# Editing a minibinder against a DegV family protein

The target is a DegV family protein from Bacillota: MASAVIITDTSSDLPEDIIKGLPVKVLSMPVALKDNPEKDISHLSIKEFYDLMQKGEIMPTTSQVNAARFIECFKECLEQGQTPIVIGLSSKLTKSFEAALVARNSMPDGDKIKIIDSKCASLGLGLVVLKAARMAAEGREADEIVRVVEPYAHHMEHIFTVDSLDHLKRGGRISAAQAFVGGLLNIKPILHFVDGAIHPLEKVRGRKNAVRRMLEIMEERAKDVENQVVGISHADDEEMALELAEAVRQRFNPREIVISWIGPVIGAHAGPGTLALFFQNA

The starting binder has 88 residues: MTLSEKMEEILEKLVELGAKTESEEGEFAFMMAAIYLKQFRMSGNVEGLEHAREYLRKLIEHIPEDLKEEYREKMEEILEELEEEARQ

Co-folded model of the target and the binder:
Amino acid sequence: MASAVIITDTSSDLPEDIIKGLPVKVLSMPVALKDNPEKDISHLSIKEFYDLMQKGEIMPTTSQVNAARFIECFKECLEQGQTPIVIGLSSKLTKSFEAALVARNSMPDGDKIKIIDSKCASLGLGLVVLKAARMAAEGREADEIVRVVEPYAHHMEHIFTVDSLDHLKRGGRISAAQAFVGGLLNIKPILHFVDGAIHPLEKVRGRKNAVRRMLEIMEERAKDVENQVVGISHADDEEMALELAEAVRQRFNPREIVISWIGPVIGAHAGPGTLALFFQNA
Amino acid sequence: MTLSEKMEEILEKLVELGAKTESEEGEFAFMMAAIYLKQFRMSGNVEGLEHAREYLRKLIEHIPEDLKEEYREKMEEILEELEEEARQ
């Protein structure tokens, strides 16, 4: 009986300590600095990354996991008698999903490789990976893991708000926009995922109201919360993430709460100040 | 002009347009257009570009009347170029 191993990517925002000892391989999605493409951001702490973004000193871009990297990974797994299950960033948000399919199709034993379109991002993806990895660690077979985890992924709510226009203006891109930003009505979008892509849900005034509405949306949509793992990820607003986690604990008492930073892949696009809440709606 | 350069151009124009909005509806449309353009940049998926176009059109409805036609023409031209590149 071949053991399962979960293949994901750095957009999953999983804390390293929570997956320690679990059968997970995390593939790097490249992050480059557009204004200095030779500079490697791997030496930056996540806090330093966001500090530089907010100051307008870096302009990060991202790219996909390519097929060659997946082929290498699949070969390693299969040579060790492991069955790879790919659970990565939503196919609506990356070409990595297509690259995994191409890699599988190029291999003579590719029919052993499972690939799920998670339709998730950030810690929503991370919770899917965590569930799959825990099942694999228990010795569950790959086909069973896929049957359980694919619906789990597709019932993962992503409720989030983005806080800053600053990264759109960084580097002096617009001089007149300071008046625009300084005069903002403090409108915050509340966003969710539909079929793996970002969709607007509401607009509210002020960050605290956005967080309150996120909790109310969770109350409206969440199912069986006492028995689930709830996720919270943030882009450099740990204080608010901890407040949200405490409110979730008091109001819903979930089995577990996972809190993570939004890493550089998702953070390059979502921006500093993003706060996200992840839970099951079925 | 490369895809990366075209993305910079449309983001610059988006910011110019956002600075001219006169309403909350325009501000929200600006935010959503920016989100969808970044999603397109991340994914290469033309569906995100279609959403960005929808919100750009909404944003243009909330700028001064005498500027609408100019920006409508400029934004649609760039969007068409991005869409062509993405489908290749």

The site centers on a hydrophobic surface of the target that includes Leu165, Leu168, Ile187, Pro189, Leu191 and Ile198. Around it lie the target's Leu93 loop and basic residues such as Lys34, Lys169 and Arg205. The binder lays helix 2 across this surface, with further contacts from helices 1 and 3.

Every structure and outcome described here is a computational prediction, not a measurement. Each candidate is made from, and compared with, the best design so far, called the incumbent.

## Isoleucine 35 to lysine

The lysine candidate greatly underperforms the starting design in silico. The original isoleucine, midway along helix 2, rests against target Val162, Leu191 and Ile198. With lysine, the binder cannot be placed reliably, probably because burying a charge among these hydrophobic residues is costly.

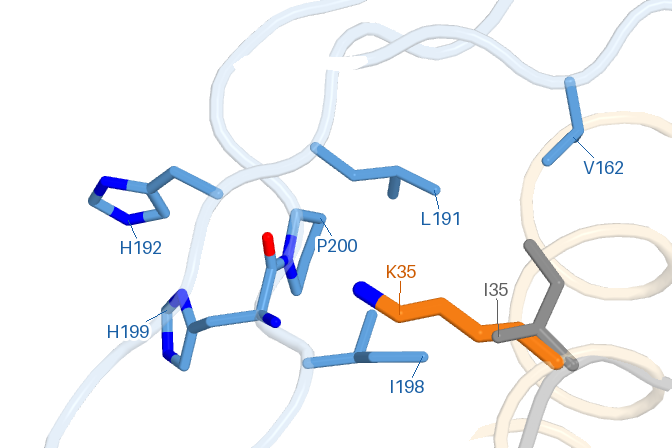
Isoleucine 35 (gray) to lysine (orange), overlaid on the earlier pose, with target residues including Val162, Leu191 and Ile198 in blue. These views use one predicted model apiece and draw its polar contacts as dashes; a bond that most other predictions lack is treated as absent in the text.

## Lysine 38 to arginine

With arginine here, the candidate matches the incumbent in silico. This helix 2 position keeps its positive charge and its packing against target His167, but loses the hydrogen bond to it. Lysine stays.

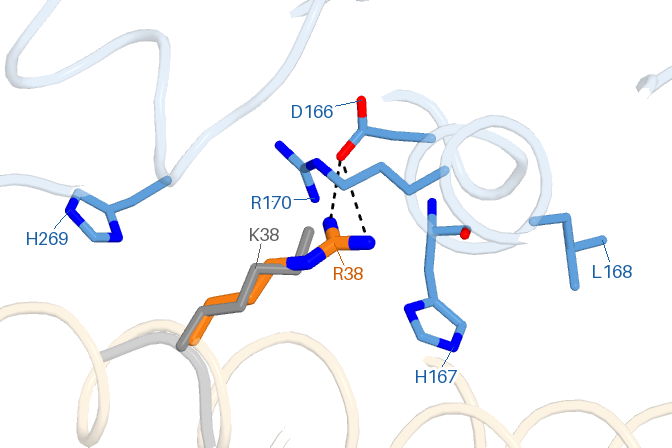
Lysine 38 to arginine, near target His167 and Leu168.

## Valine 15 to isoleucine, alanine 19 to proline, tyrosine 36 to histidine

Together these edits underperform by a wide margin in silico. Binder residue 15 moves from target Ile174 to Leu168, and histidine loses tyrosine's packing and backbone hydrogen bond with target Ile198. Proline may also distort helix 1, but the effects cannot be separated.

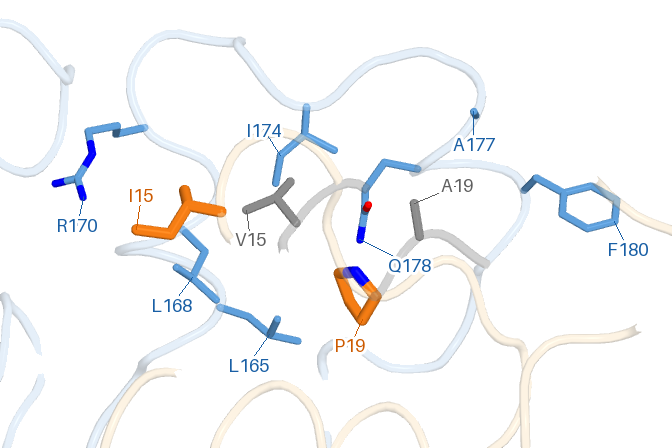
Valine 15 to isoleucine and alanine 19 to proline, with target Leu168, Ile174 and Gln178.

## Serine 43 to glycine

The glycine candidate outperforms in silico and becomes the incumbent. Serine, late in helix 2, sits against target Leu93, whereas glycine only grazes that loop. The pose shifts: binder Glu27 gains a salt bridge to target Lys169 and packing against Ile187, while binder Tyr36 loses its backbone hydrogen bond to target Ile198. Removing the side chain may let the helix settle more favorably.

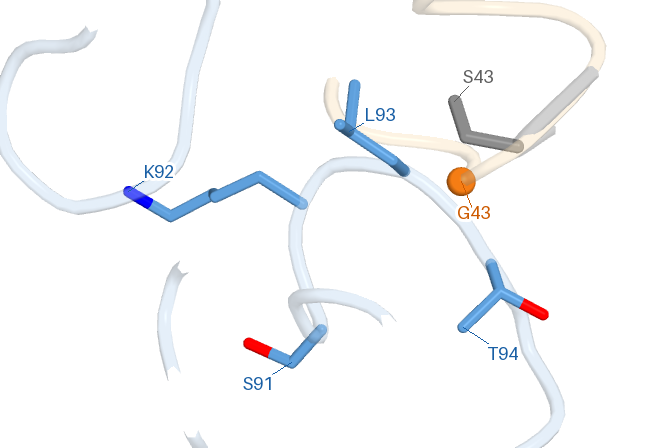
Serine 43 to glycine, beside target Ser91 through Thr94.

## Glutamate 8 to lysine

Reversing this charge leaves performance level in silico, and the edit is not kept. Helix 1 loses its salt bridge to target Lys34, which suggests that this ion pair contributes little.

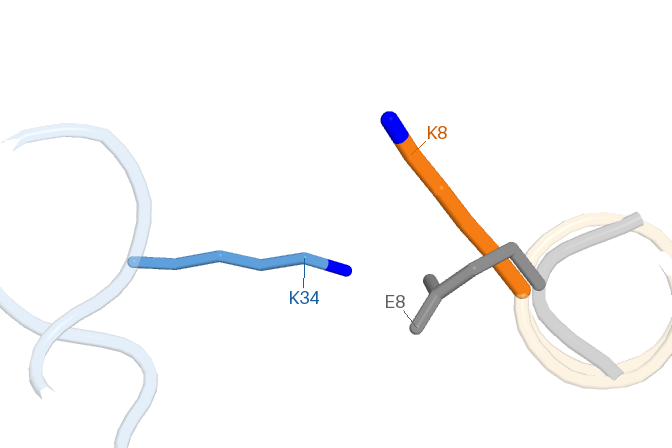
Glutamate 8 to lysine, with target Lys34.

## Glutamate 8 to glutamine, glutamate 24 to glycine, methionine 42 to glutamate

In silico, this combination underperforms severely. Salt bridges from binder positions 8 and 24 to target Lys34 and Arg205 disappear, and residue 42 keeps target His269 but leaves Leu93. Since position 8 tolerates lysine, the likelier causes are a flexible glycine early in helix 2 or a charge replacing hydrophobic methionine.

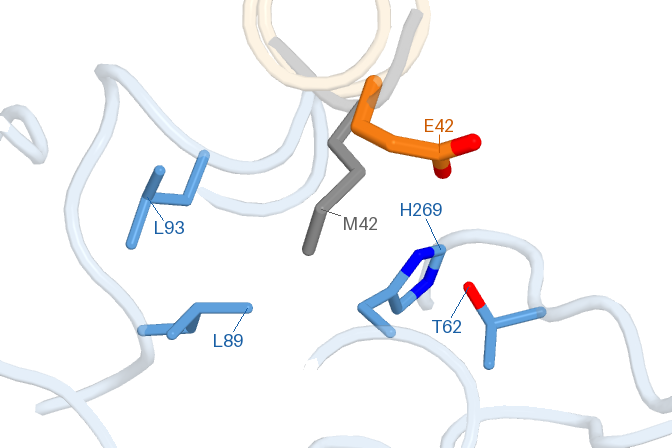
Methionine 42 to glutamate, near target Leu93 and His269.

## Phenylalanine 28 to leucine

Leucine greatly underperforms phenylalanine in silico. It still meets target Pro189 and Lys203, but its helix 2 neighbors Glu27 and Met31 lose target Ile187. The larger aromatic ring may support the packing of this whole stretch.

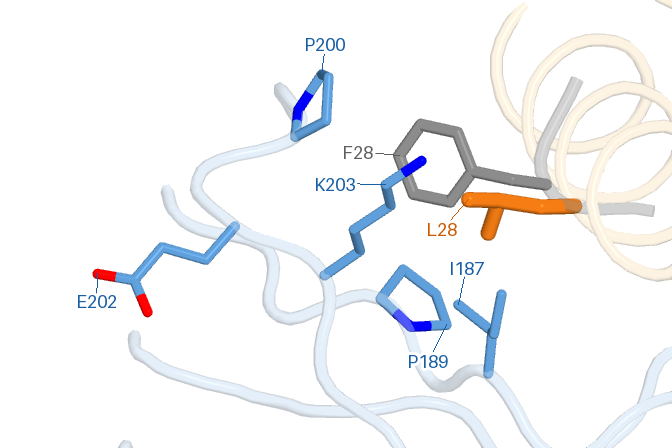
Phenylalanine 28 to leucine, among target Ile187, Pro189 and Lys203.

## Alanine 19 to glycine, glutamate 27 to glutamine, lysine 38 to leucine

This candidate outperforms the incumbent in silico, and all three edits are carried forward. Binder residue 38 trades a hydrogen bond to the backbone of target His269 for hydrophobic contact with Leu168. Binder Gln27 gives up the salt bridge to target Lys169 but stays against Leu185 and Ile187, while binder Gly19 just brushes target Ala177. The pairing of two leucines is a plausible source of the gain, although no candidate isolates it.

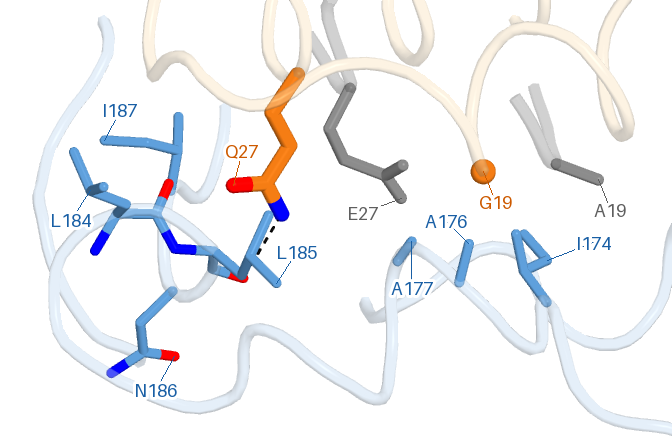
Glutamate 27 to glutamine and alanine 19 to glycine, with target Ala177, Leu185 and Ile187.

## Glutamine 39 to valine

Valine performs on a par with glutamine in silico and is not adopted. The shorter side chain largely withdraws from target Leu93 and Ile198, losing a hydrogen bond to the latter's backbone. New contacts elsewhere, including binder Ile35 against target Val162, may compensate.

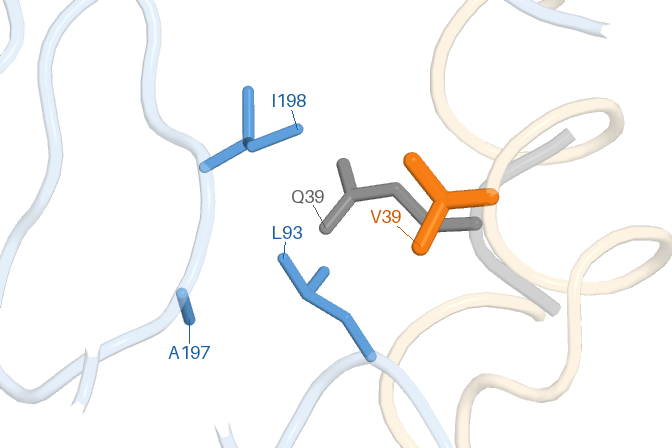
Glutamine 39 to valine, near target Leu93 and Ile198.

## Glutamate 22 to threonine, glutamate 24 to aspartate, phenylalanine 30 to tryptophan

The result in silico is about even, so the incumbent stands. Binder Asp24 preserves the salt bridge to target Arg205, the threonine in the binder's loop makes only glancing contact, and the ring at position 30 moves from target Ile174 to Leu165.

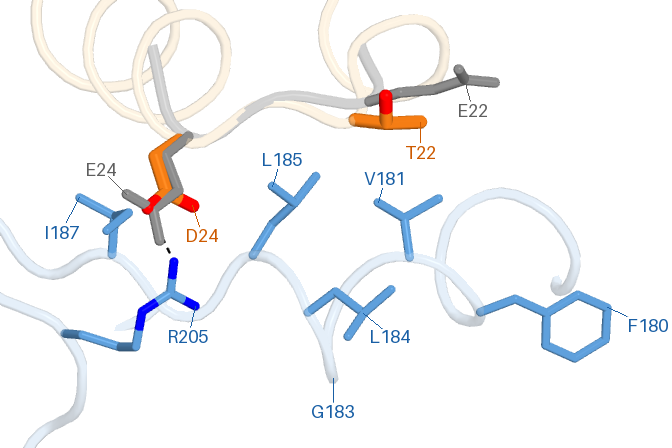
Glutamate 24 to aspartate and glutamate 22 to threonine, with target Val181, Ile187 and Arg205.

## Phenylalanine 30 to tryptophan

Alone, tryptophan also matches the incumbent in silico and is set aside. It again exchanges target Ile174 for Leu165, apparently an even trade of hydrophobic partners.

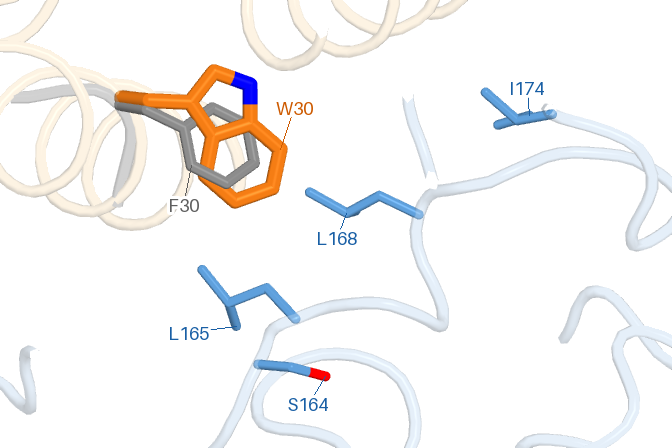
Phenylalanine 30 to tryptophan, near target Leu165 and Ile174.

## Methionine 1 to arginine, glutamate 22 to threonine, glutamate 24 to aspartate

These edits make no appreciable difference in silico, and none is kept. Neither side chain at the binder's first position engages the target steadily. Threonine reaches target Val181, and aspartate again supplies a negative charge for target Arg205.

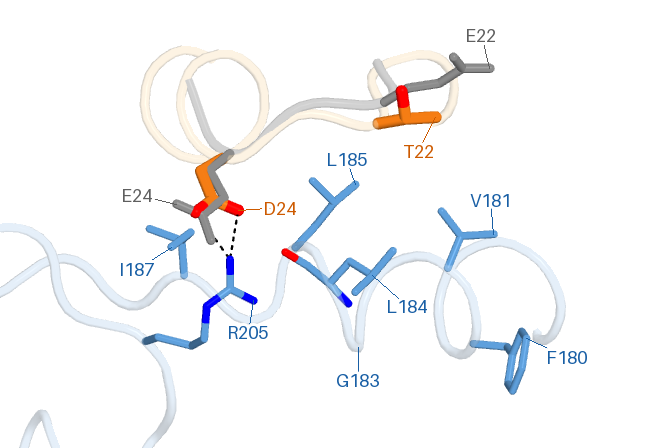
Glutamate 24 to aspartate and glutamate 22 to threonine, beside target Val181 and Arg205.

## Glutamate 8 to aspartate

The shorter acid ties with the incumbent in silico, so glutamate remains. Aspartate holds the salt bridge to target Lys34 but loses a second one, to Arg170, at no evident cost.

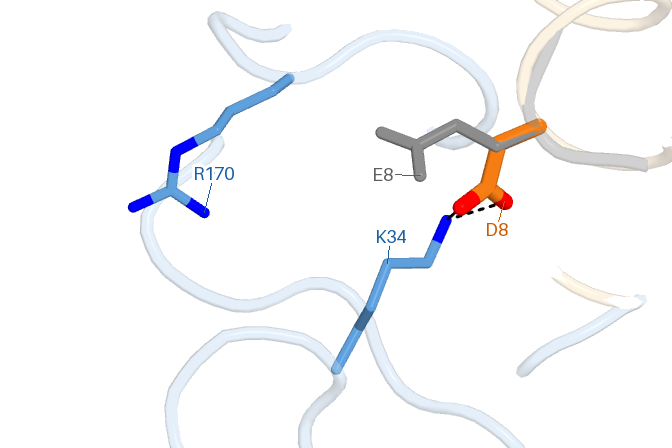
Glutamate 8 to aspartate, with target Lys34 and Arg170.

## Glutamate 22 to threonine

Threonine by itself neither outperforms nor underperforms in silico, and the incumbent stays. Glutamate only skims target Leu184, whereas threonine lies against Val181, so an added contact need not improve a design.

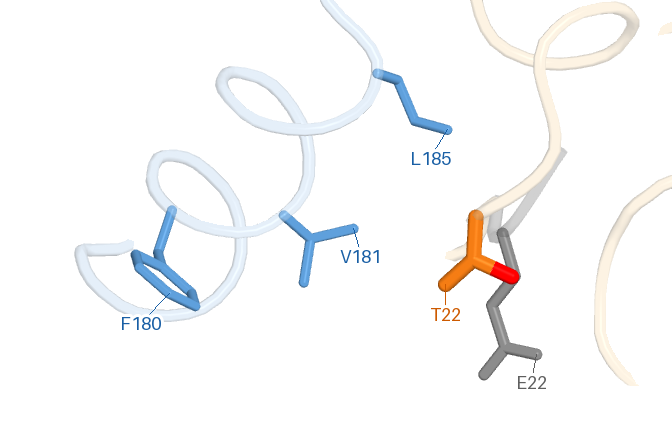
Glutamate 22 to threonine, near target Phe180, Val181 and Leu185.

## Valine 15 to glutamine, glycine 43 to tyrosine, glutamate 47 to tryptophan

This set underperforms heavily in silico. Tyrosine spreads over target Lys92 through Lys95 and hydrogen bonds to Glu98, while tryptophan on helix 3 reaches target Ala197. However, binder Met42 loses target Leu93, and polar Gln15 loses valine's contacts with target Leu168 and Lys169. Bulk at position 43 may undo the fit that glycine allows, though the other edits could share the blame.

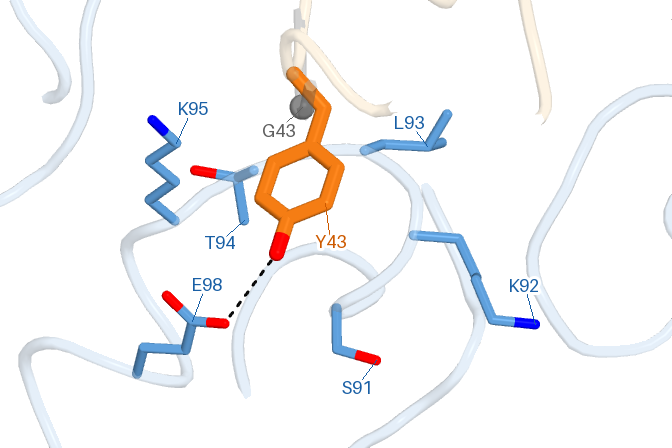
Glycine 43 to tyrosine, with target Lys92 through Lys95 and Glu98.

## Glutamate 22 to lysine

Lysine performs much like glutamate in silico and is not retained. A faint contact with target Leu184 gives way to one with Leu185, suggesting that charge matters little at this loop position.

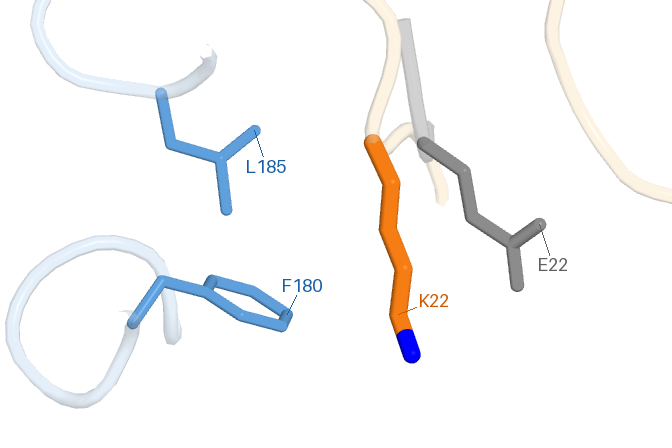
Glutamate 22 to lysine, near target Phe180 and Leu185.

## Methionine 31 to tyrosine, tyrosine 36 to isoleucine, methionine 42 to alanine

The candidate with these helix 2 edits greatly underperforms in silico. Residue 31 keeps target Leu165 and Pro189, but isoleucine loses tyrosine's hydrogen bond to target His199 and its packing against His199 and Pro200. Alanine no longer reaches target Leu93, and the pose shifts. Lost packing is a reasonable explanation, though no single edit can be held responsible.

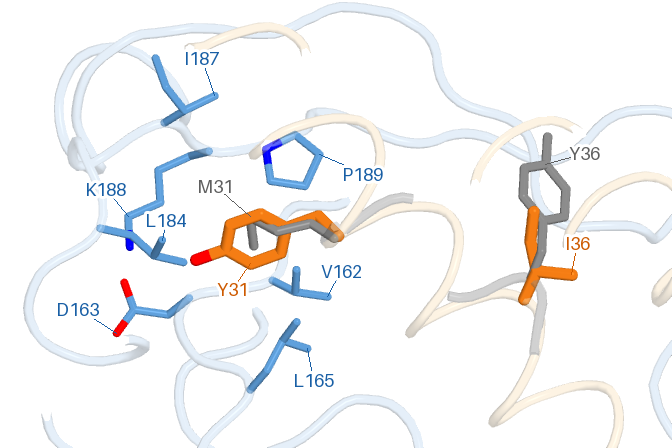
Methionine 31 to tyrosine and tyrosine 36 to isoleucine, with target Leu165, Ile187 and Pro189.

## The resulting design

The best design carries alanine 19 to glycine, glutamate 27 to glutamine, lysine 38 to leucine and serine 43 to glycine. It far outperforms the start in silico, and its interface is predicted with confidence.

Its sequence is: MTLSEKMEEILEKLVELGGKTESEEGQFAFMMAAIYLLQFRMGGNVEGLEHAREYLRKLIEHIPEDLKEEYREKMEEILEELEEEARQ

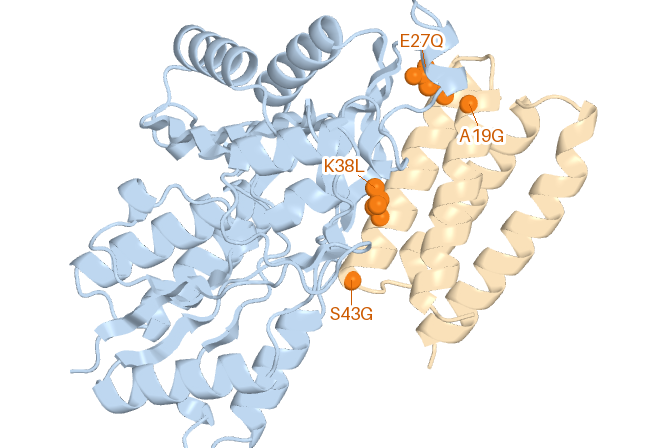
The final complex, with the target pale blue, the binder pale orange and the edited side chains as orange spheres.

## What this target wants

The predictions favor a largely hydrophobic face on binder helix 2: an aromatic Phe28 against target Pro189, an aliphatic Ile35 against target Leu191, and very little bulk at position 43. Combined edits suggest, less firmly, keeping binder Val15, Met31, Tyr36, Leu38 and Met42 for packing, together with Gly19 and Gln27. Either acid at position 24 can pair with target Arg205.

Binder positions 8, 22, 30 and 39 tolerate the single edits tried. The predictions disfavor a buried charge at 35 and a smaller aliphatic residue at 28, and possibly also proline in helix 1, a short or charged residue at 42 and a large one at 43.